# Chemistry of a mixed helical face on RsbRD

The target is the N-terminal domain of RsbRD, a bacterial co-antagonist of RsbT. The site poses a mixed problem. Helices present tryptophan and phenylalanine rings among basic residues (Lys63, Arg112, Arg123, Arg130) and acidic ones (Glu111, Glu119), with the chain start, Met1, at one edge. A binder must cover the rings without mismatching the charges. All complexes described here are computed models, and each verdict on binding is a prediction rather than a measurement.

Target sequence: MVSQRLIDLVERSGEELTNRLVKDLLAREETRHLRELRHNRLYAQVYDVYNMLNSWLNSAMTKGKIVEHYVEMGREKYNEGIPLSEVIMTLMLIKRHLWLFAIEKKVFEPERNVENVLELNNRVVFFFDRIIWCVSVGYEGEQKEDTYRA

Starting binder sequence: MKYLLKNLTLDEAERLENETYRGLDDAEDKLFFHPNISPESKKYYEKRVKNLDKKLKEVKEAIDKKEAEQ

Co-folded model of the target and the binder:
């Protein structure tokens, strides 16, 4: 099943995916404020997204726990001074790097039924769409609390 | 449900798995992304998620067995 091949790829290649993404983020002007984070913190946060995706695809974690986790990430990013646009760009790039890596590693070529690839894409897109929303909720919530106190 | 799954081809079982994931996505969307959901609807979708999770586990086991037979 193509979903299992993607899960297995992410499990064995999580460090390589994370290294590629962190290198890209640190080179980009669009995410320049991430350069102010400690490297090990940025690395851990990116690596965590790939692990949480695997838990999502495996149905190993409830959606409620994932929601709580990414709402809290949004609050943290506000308090770290990272613009929301850079947080969202990071999540978008994590998704893009994953697909390009899966294509590179020929995850989709053995699949006999294109419908299975389309459904896997739907599940991956759903994950990223929802965590982007969760991060935005947490970020905006923290921002409102800060403005109210000011 | 087990004897129904035994009669499916691998392609049919994979389609059923995809349909089950779609049902789970819809039910969980109602639970986590509709903050004004009524208590009655919340109970309905919580039960639906439990039933679909059980169904998904059974369908995944059937797919694994059919793949081992190839």
């Amino acid at each position: 099943m193509v979903s299992q091949r993607l899960i297995d790829l992410v499990e064995r290649s999580g460090e390589e995916l994370t290294n590629r993404l962190v290198k890209d983020l640190l080179a980009r002007e669009e995410t320049r404020h991430l350069r102010e984070l400690r490297h090990n913190r940025l690395y851990a946060q990116v690596y965590d997204v790939y692990n949480m995706l695997n838990s999502w695809l495996n149905s190993a974690m409830t959606k409620g726990k994932i929601v709580e986790h990414y709402v809290e990430m949004g609050r943290e990013k506000y308090n770290e001074g990272i613009p929301l646009s850079e947080v969202i760009m990071t999540l978008m790039l994590i998704k893009r790097h994953l697909w390009l890596f899966a294509i590179e590693k020929k995850v989709f070529e053995p699949e006999r039924n294109v419908e299975n690839v389309l459904e896997l894409n739907n599940r991956v897109v759903f994950f990223f769409d929802r965590i982007i929303w969760c991060v935005s909720v947490g970020y905006e919530g923290e921002q409102k609390e800060d403005t109210y106190r000011a | 449900m087990k004897y129904l799954l035994k009669n499916l081809t691998l392609d049919e079982a994979e389609r059923l798995e995809n349909e089950t994931y779609r049902g789970l996505d819809d039910a969980e969307d109602k639970l986590f992304f509709h903050p004004n959901i009524s208590p009655e609807s919340k109970k309905y979708y919580e039960k639906r998620v439990k039933n679909l999770d059980k169904k998904l586990k059974e369908v995944k086991e059937a797919i694994d067995k059919k793949e081992a037979e190839q």

The starting binder, a 70-residue minibinder, is the first reference. Its second helix supplies most of the interface: Asp11, Glu14 and Arg22 pair with target charges, Glu28 with Lys63 and Asp29 with Arg130, while Phe32 and Phe33 lie over Lys63, Gly64, Val67 and Trp133. Its third helix touches the target only through Glu67.

## The Met1 edge and the ring of Phe126

The first variant carries E67L. In the reference, the Glu67 side chain hydrogen-bonds to the backbone of target Met1. The prediction hardly moves, and the reference stays. Leu67 only grazes Met1, so this one polar contact probably contributes little here.

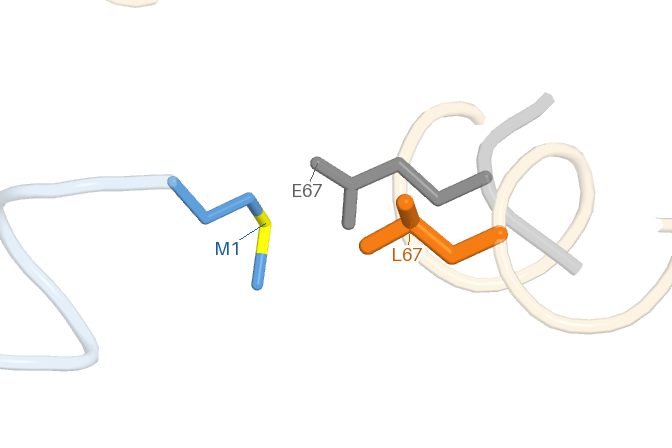
E67L beside target Met1, with the old side chain in gray, the new one in orange and the target in blue. Dashes in these pictures mark polar contacts in a single prediction; the description keeps to bonds found in a majority of the models.

The next variant combines L8F/R15K/D25Q. Leu8 and Arg15 have no steady target contact, whereas Asp25 lies against Phe126. The variant comes out behind in the prediction, and the reference is kept. The model no longer settles on a clear placement, so there are no contacts to explain the loss or divide it among the replacements.

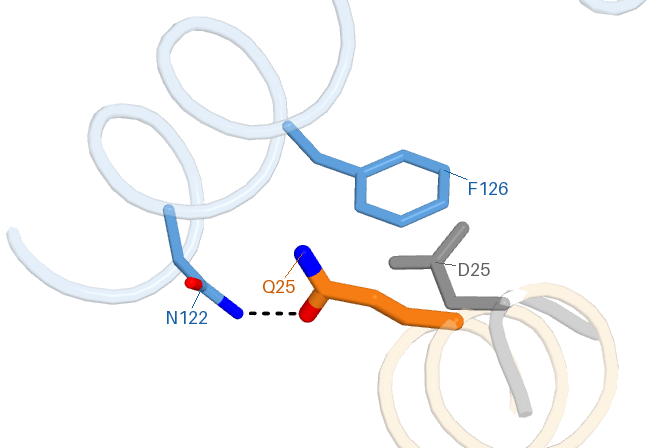
D25Q near target residues Asn122 and Phe126.

## Around Ser59 and Lys63

Y21W/F32Y/I63V comes next. Tyr21 rests on Arg123, Phe32 covers Lys63 and Gly64, and Ile63 has no steady contact. This variant is more likely to bind, by the model, and becomes the reference. Trp21 keeps Arg123 and adds Asn58 and Ser59; Tyr32 holds the same contacts as Phe32, and Val63 touches nothing steadily. The larger ring at 21 may help, though the replacements were not separated.

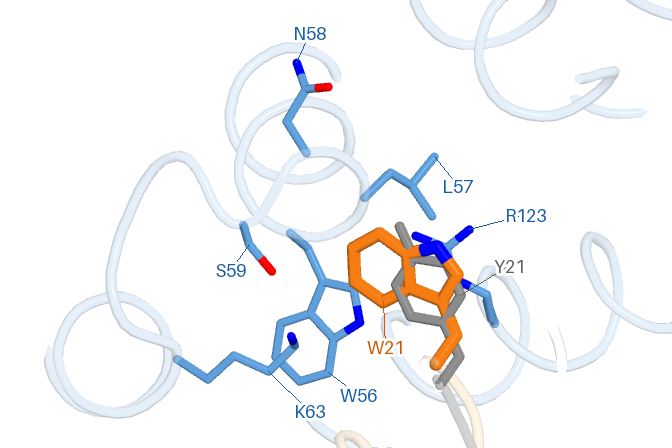
Y21W among target residues Trp56, Leu57, Asn58, Ser59, Lys63 and Arg123.

D25E/P39K/E46K follows. Asp25 now forms a salt bridge with Lys63 and packs on Phe126; Pro39 and Glu46 are free of the target. The modelled interaction gets weaker, and the reference stands. Glu25 keeps Phe126 but loses the salt bridge, Trp21 leaves Ser59, and Asn18 gains a hydrogen bond to Arg123. These mixed changes do not show which replacement is responsible.

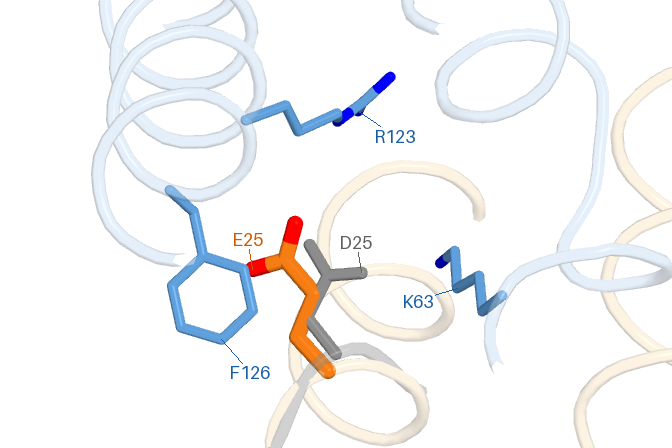
D25E near target residues Lys63, Arg123 and Phe126.

## Met1 and Ser3

E17Y is tried alone. Glu17 lightly touches Met1 and Ser3. The variant is less likely to bind, by the model, and is not carried forward. Tyr17 does pack on Met1, and Trp21 gains Trp56 and a side-chain hydrogen bond to the backbone of Leu57. However, Trp21 gives up Ser59, and both Asp25 and Asp29 lose Phe126. Lost cover over that ring may outweigh the gains.

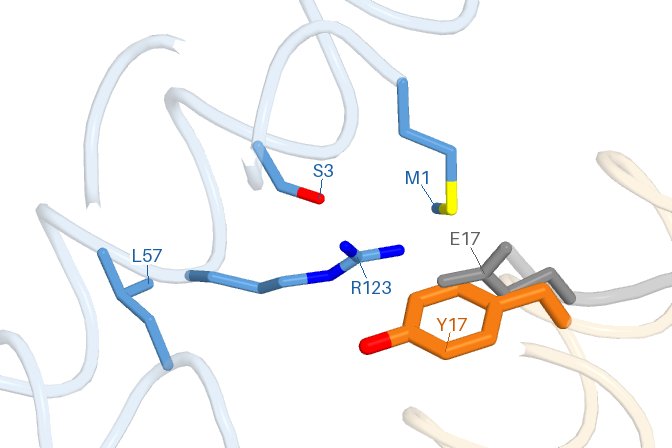
E17Y near target residues Met1, Ser3, Leu57 and Arg123.

## Trp56, Lys63 and Phe126

L24Y/D25E/E28M changes a run along the second helix. Leu24 just reaches Ser59, Asp25 bridges to Lys63 and packs on Phe126, and Glu28 both packs on Lys63 and pairs with its charge. The variant comes out ahead in the prediction and is the new reference. Tyr24, Glu25 and Met28 all settle on Trp56, as does Trp21, while Glu25 also covers Arg123 and Phe126. Both salt bridges to Lys63 are gone, so wider cover of Trp56 probably compensates, as a joint effect.

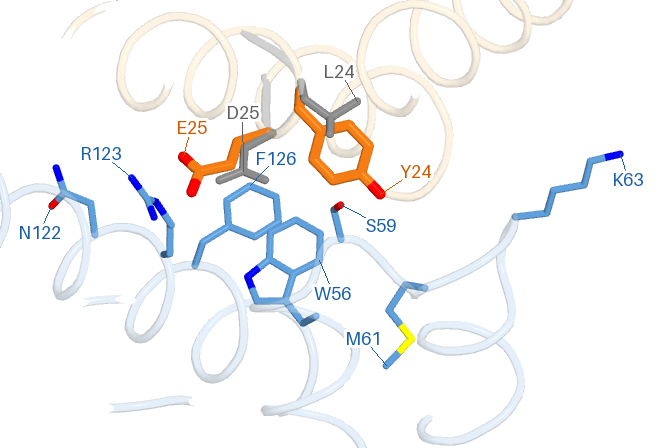
L24Y and D25E around target residues Trp56, Ser59, Lys63, Arg123 and Phe126.

W21Y/E25F/Y32F acts on the same surface. Trp21 packs on Trp56, Leu57, Ser59 and Arg123; Glu25 on Trp56, Arg123 and Phe126; Tyr32 on Lys63, Gly64 and Val67. The modelled interaction becomes much weaker, and the reference remains. No trustworthy placement emerges. Phe25 lacks the negative charge that suits Arg123, a possible cause, but the other two replacements may share it.

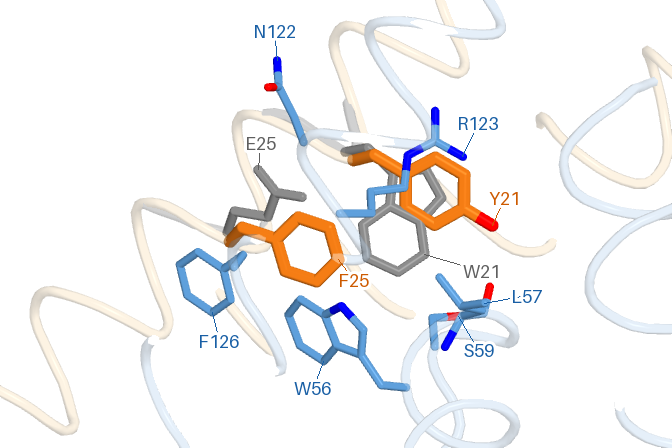
W21Y and E25F, laid onto the earlier design's pose, near target residues Trp56, Ser59, Arg123 and Phe126.

## The third helix and the Met1 edge

D64M replaces a residue with no steady target contact. The prediction is essentially level, and the reference does not change. Met64 merely skims Gln4, probably too slight a contact to matter.

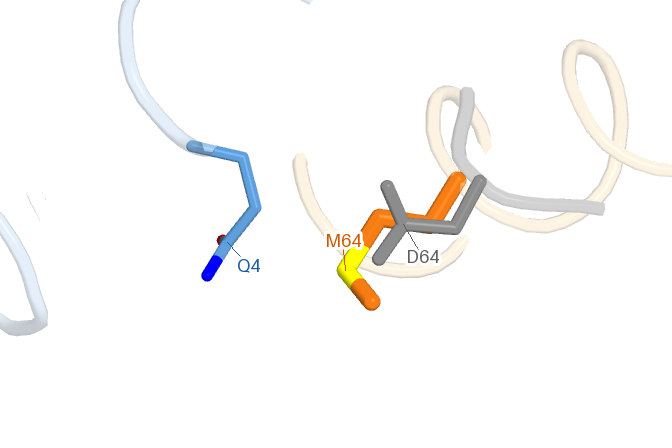
D64M near target Gln4.

K57R exchanges one basic side chain for another; Lys57 only brushes Ser59. Again the model sees no real difference, and the reference is retained. Arg57 brushes Ser59 in the same way, as the preserved charge might suggest.

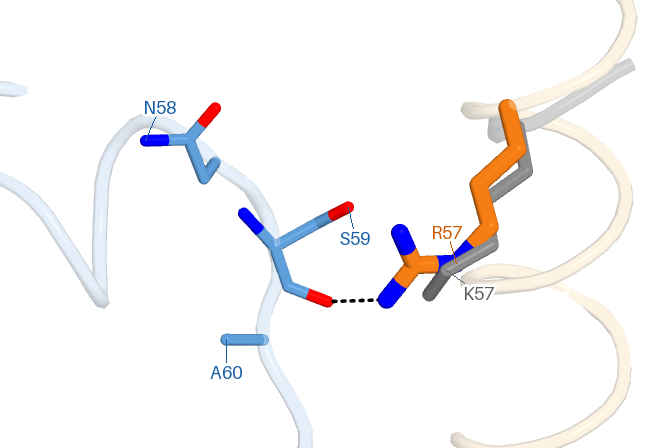
K57R near target residues Asn58, Ser59 and Ala60.

E17Y returns, now alongside Tyr24, Glu25 and Met28. In this setting Glu17 packs on Met1. The variant is more likely to bind, by the model, and takes over as the reference. Tyr17 also packs on Met1, while Glu14 withdraws from it. An uncharged ring may suit the methionine better than a carboxylate, but the earlier result for E17Y implies that the benefit depends on the surrounding residues.

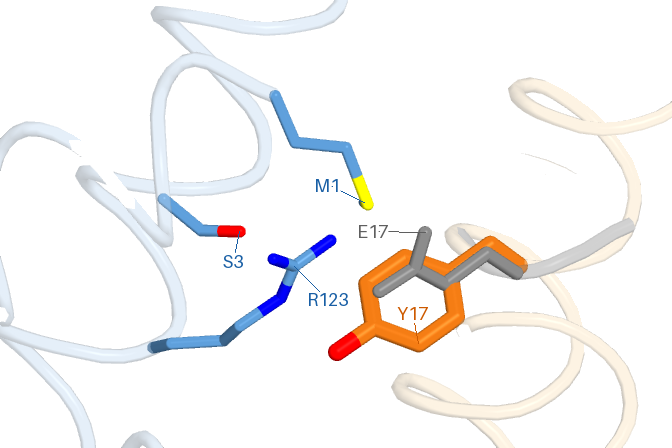
E17Y near target residues Met1, Ser3 and Arg123.

## The polar stretch from Asn116 to Arg123

N18D/K50R/K57L begins with Asn18, which hydrogen-bonds to Asn116 and Arg123 and packs on Glu119. Lys50 is free of the target, and the Lys57 side chain hydrogen-bonds to the backbone of Ser59. The variant falls far behind in the prediction, leaving the reference in place. No clear placement survives. Asp18 would bring a like charge to Glu119, a plausible cost, though the loss of Lys57 may also count.

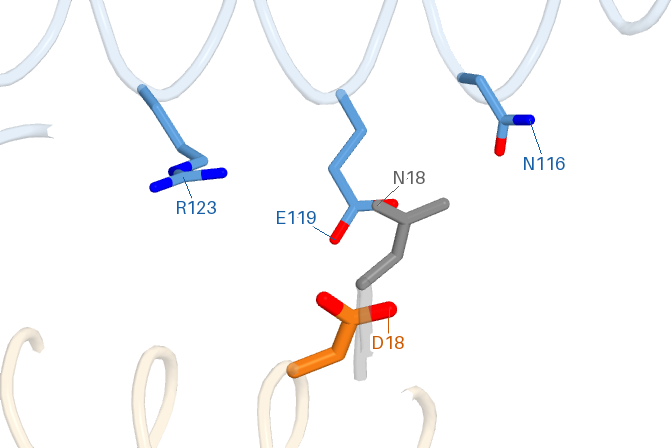
N18D near target residues Asn116, Glu119 and Arg123.

E25R/D53E/E67R alters three acidic residues. Glu25 packs on Trp56, Arg123 and Phe126, Asp53 skims Ser59, and Glu67 packs on Met1 and hydrogen-bonds to its backbone. By the model, binding is far less likely, and the reference holds. Arg67 gains a salt bridge with Glu111 and Glu53 skims Ser59 and Met61, but Arg25 retains only Phe126. Repulsion between Arg25 and Arg123 is a likely contributor.

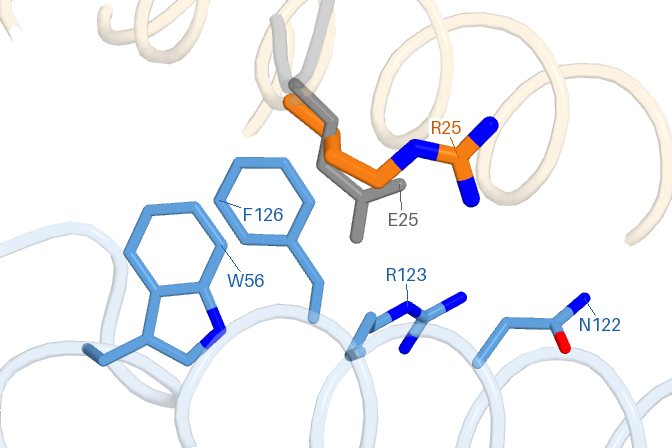
E25R near target residues Trp56, Asn122, Arg123 and Phe126.

W21Y/E25L/E67R touches three contact positions: Trp21 over Trp56, Leu57, Ser59 and Arg123; Glu25 over Trp56, Arg123 and Phe126; Glu67 at Met1. The modelled interaction weakens severely, and the reference stays. There is no dependable placement to inspect. Leu25 removes a charge suited to Arg123, but its share cannot be isolated.

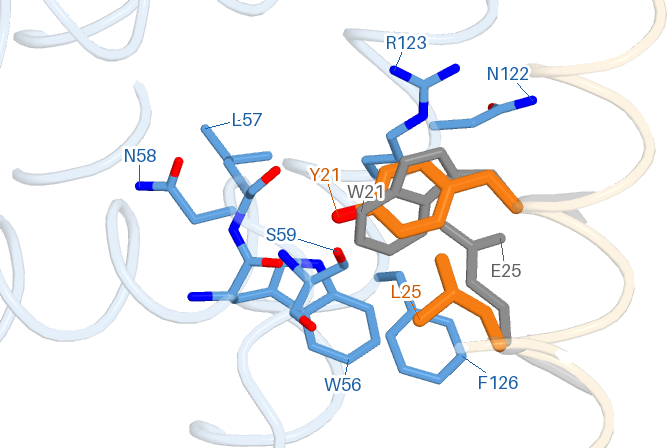
W21Y and E25L, laid onto the earlier design's pose, near target residues Trp56, Ser59, Arg123 and Phe126.

## From Trp56 to Trp133

W21Y/Y24L/K60A leaves Glu25 intact. Trp21 and Tyr24 both pack on Trp56, and Lys60 hydrogen-bonds to Gln4. The variant comes out far behind, and the reference is unchanged. With no reliable placement, the reason must be inferred: less aromatic surface faces Trp56, although the loss of Lys60 may add to the damage.

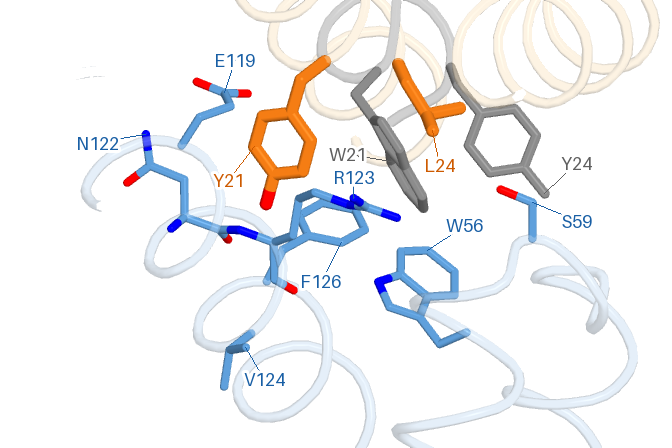
W21Y and Y24L near target residues Trp56, Ser59, Arg123 and Phe126.

M28L/F33L/K60D shifts attention along the helix. Met28 packs on Trp56 and Lys63, Phe33 on Val67, Arg130, Trp133 and Cys134, and Lys60 hydrogen-bonds to Gln4. Predicted binding drops sharply, so the reference persists. Leu28 keeps only Trp56, Leu33 only Arg130, and Asp60 nothing steady. Leucine is probably too small to replace the phenylalanine ring, though the edits act together.

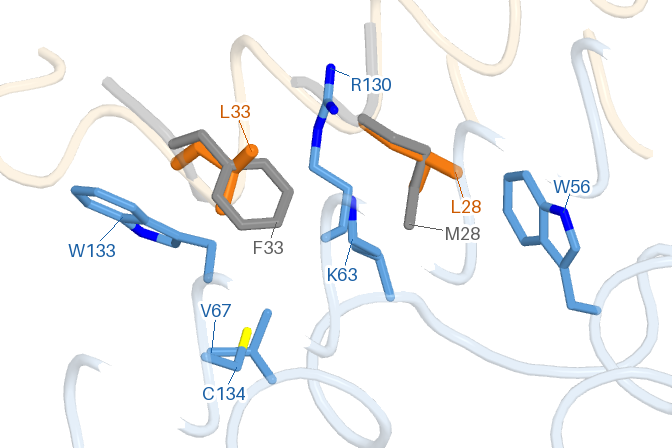
M28L and F33L near target residues Trp56, Lys63, Val67, Arg130 and Trp133.

E25D/K50Q/L56F pairs a shorter acid at 25 with changes on the third helix. Glu25 covers Trp56, Arg123 and Phe126, Lys50 touches nothing, and Leu56 packs on Ser59. The prediction is much poorer, and the reference survives. Asp25 gains a salt bridge with Lys63 but loses all three of those contacts; Tyr24 and Met28 leave Trp56, Trp21 leaves Ser59, and Phe56 only grazes Asn58. Lys60 gains Met1. The shorter acid may simply cover less.

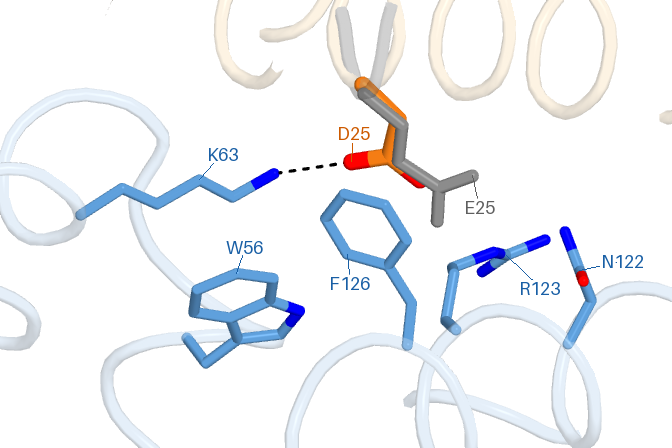
E25D near target residues Trp56, Lys63, Arg123 and Phe126.

E46K reverses a charge that has no steady target contact. The outcome is about even, and the reference stays. Lys46 also remains clear of the target, which fits a position outside the interface.

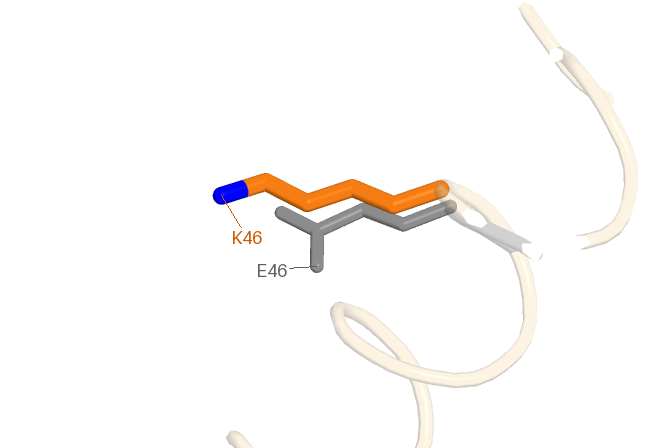
E46K, with no target residue close enough to be drawn.

N18S/Y32M/F33S involves three contact residues. Asn18 serves Asn116, Glu119 and Arg123; Tyr32 covers Lys63, Gly64 and Val67 and hydrogen-bonds to the Gly64 backbone; Phe33 packs on Val67, Arg130, Trp133 and Cys134. The variant is far less likely to bind, by the model, and the reference is kept. No firm placement remains. Ser33 is too small and polar to replace the ring, a probable but not isolated cause.

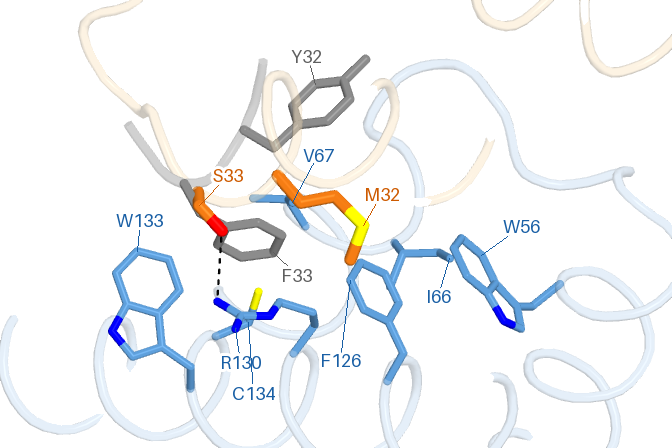
Y32M and F33S near target residues Val67, Phe126, Arg130, Trp133 and Cys134.

The best design overall is therefore the reference set by the second E17Y variant. It carries E17Y/Y21W/L24Y/D25E/E28M/F32Y/I63V and is predicted to bind far better than the starting binder.

Final binder sequence: MKYLLKNLTLDEAERLYNETWRGYEDAMDKLYFHPNISPESKKYYEKRVKNLDKKLKEVKEAVDKKEAEQ

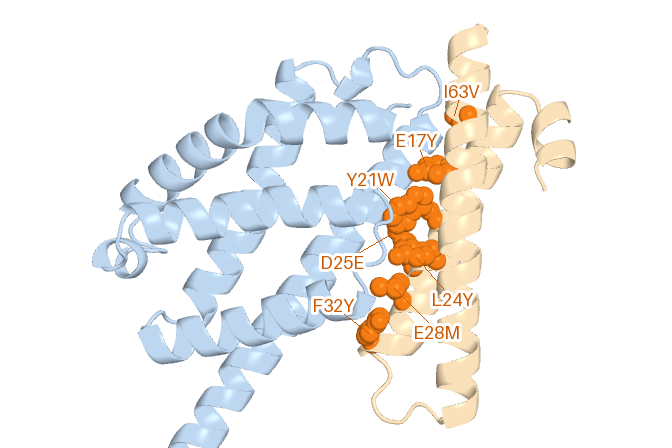
The whole final complex, with the target in pale blue, the binder in pale orange and the side chains that differ from the start as orange spheres.

## What this target wants from a binder

The predictions favor a second helix that spreads over Trp56 and continues to Trp133. Position 21 favors tryptophan: every return to tyrosine fares far worse, though always in company. Tyrosine at 24 and methionine at 28 add cover on Trp56. Position 25 favors glutamate once these neighbors are present; phenylalanine, leucine, arginine and aspartate there all appear in much weaker variants, so losing the negative charge or shortening the side chain looks risky.

Farther along, tyrosine at 32 and phenylalanine at 33 suit the surface from Lys63 to Trp133, and small replacements at 33 are best avoided. Asparagine at 18 suits the mixed polar patch around Glu119 and Arg123. Tyrosine at 17 suits Met1, but only in the later setting. Positions 46 and 64 tolerate the single changes tried, as does 57 when its positive charge is kept. Leucine at 67 is neutral in the starting binder, but is untested in the final one.

The broader lesson is that a salt bridge to Lys63 does not, in these models, make up for lost contact with Trp56, Arg123 and Phe126. Where replacements came together, their separate effects remain open.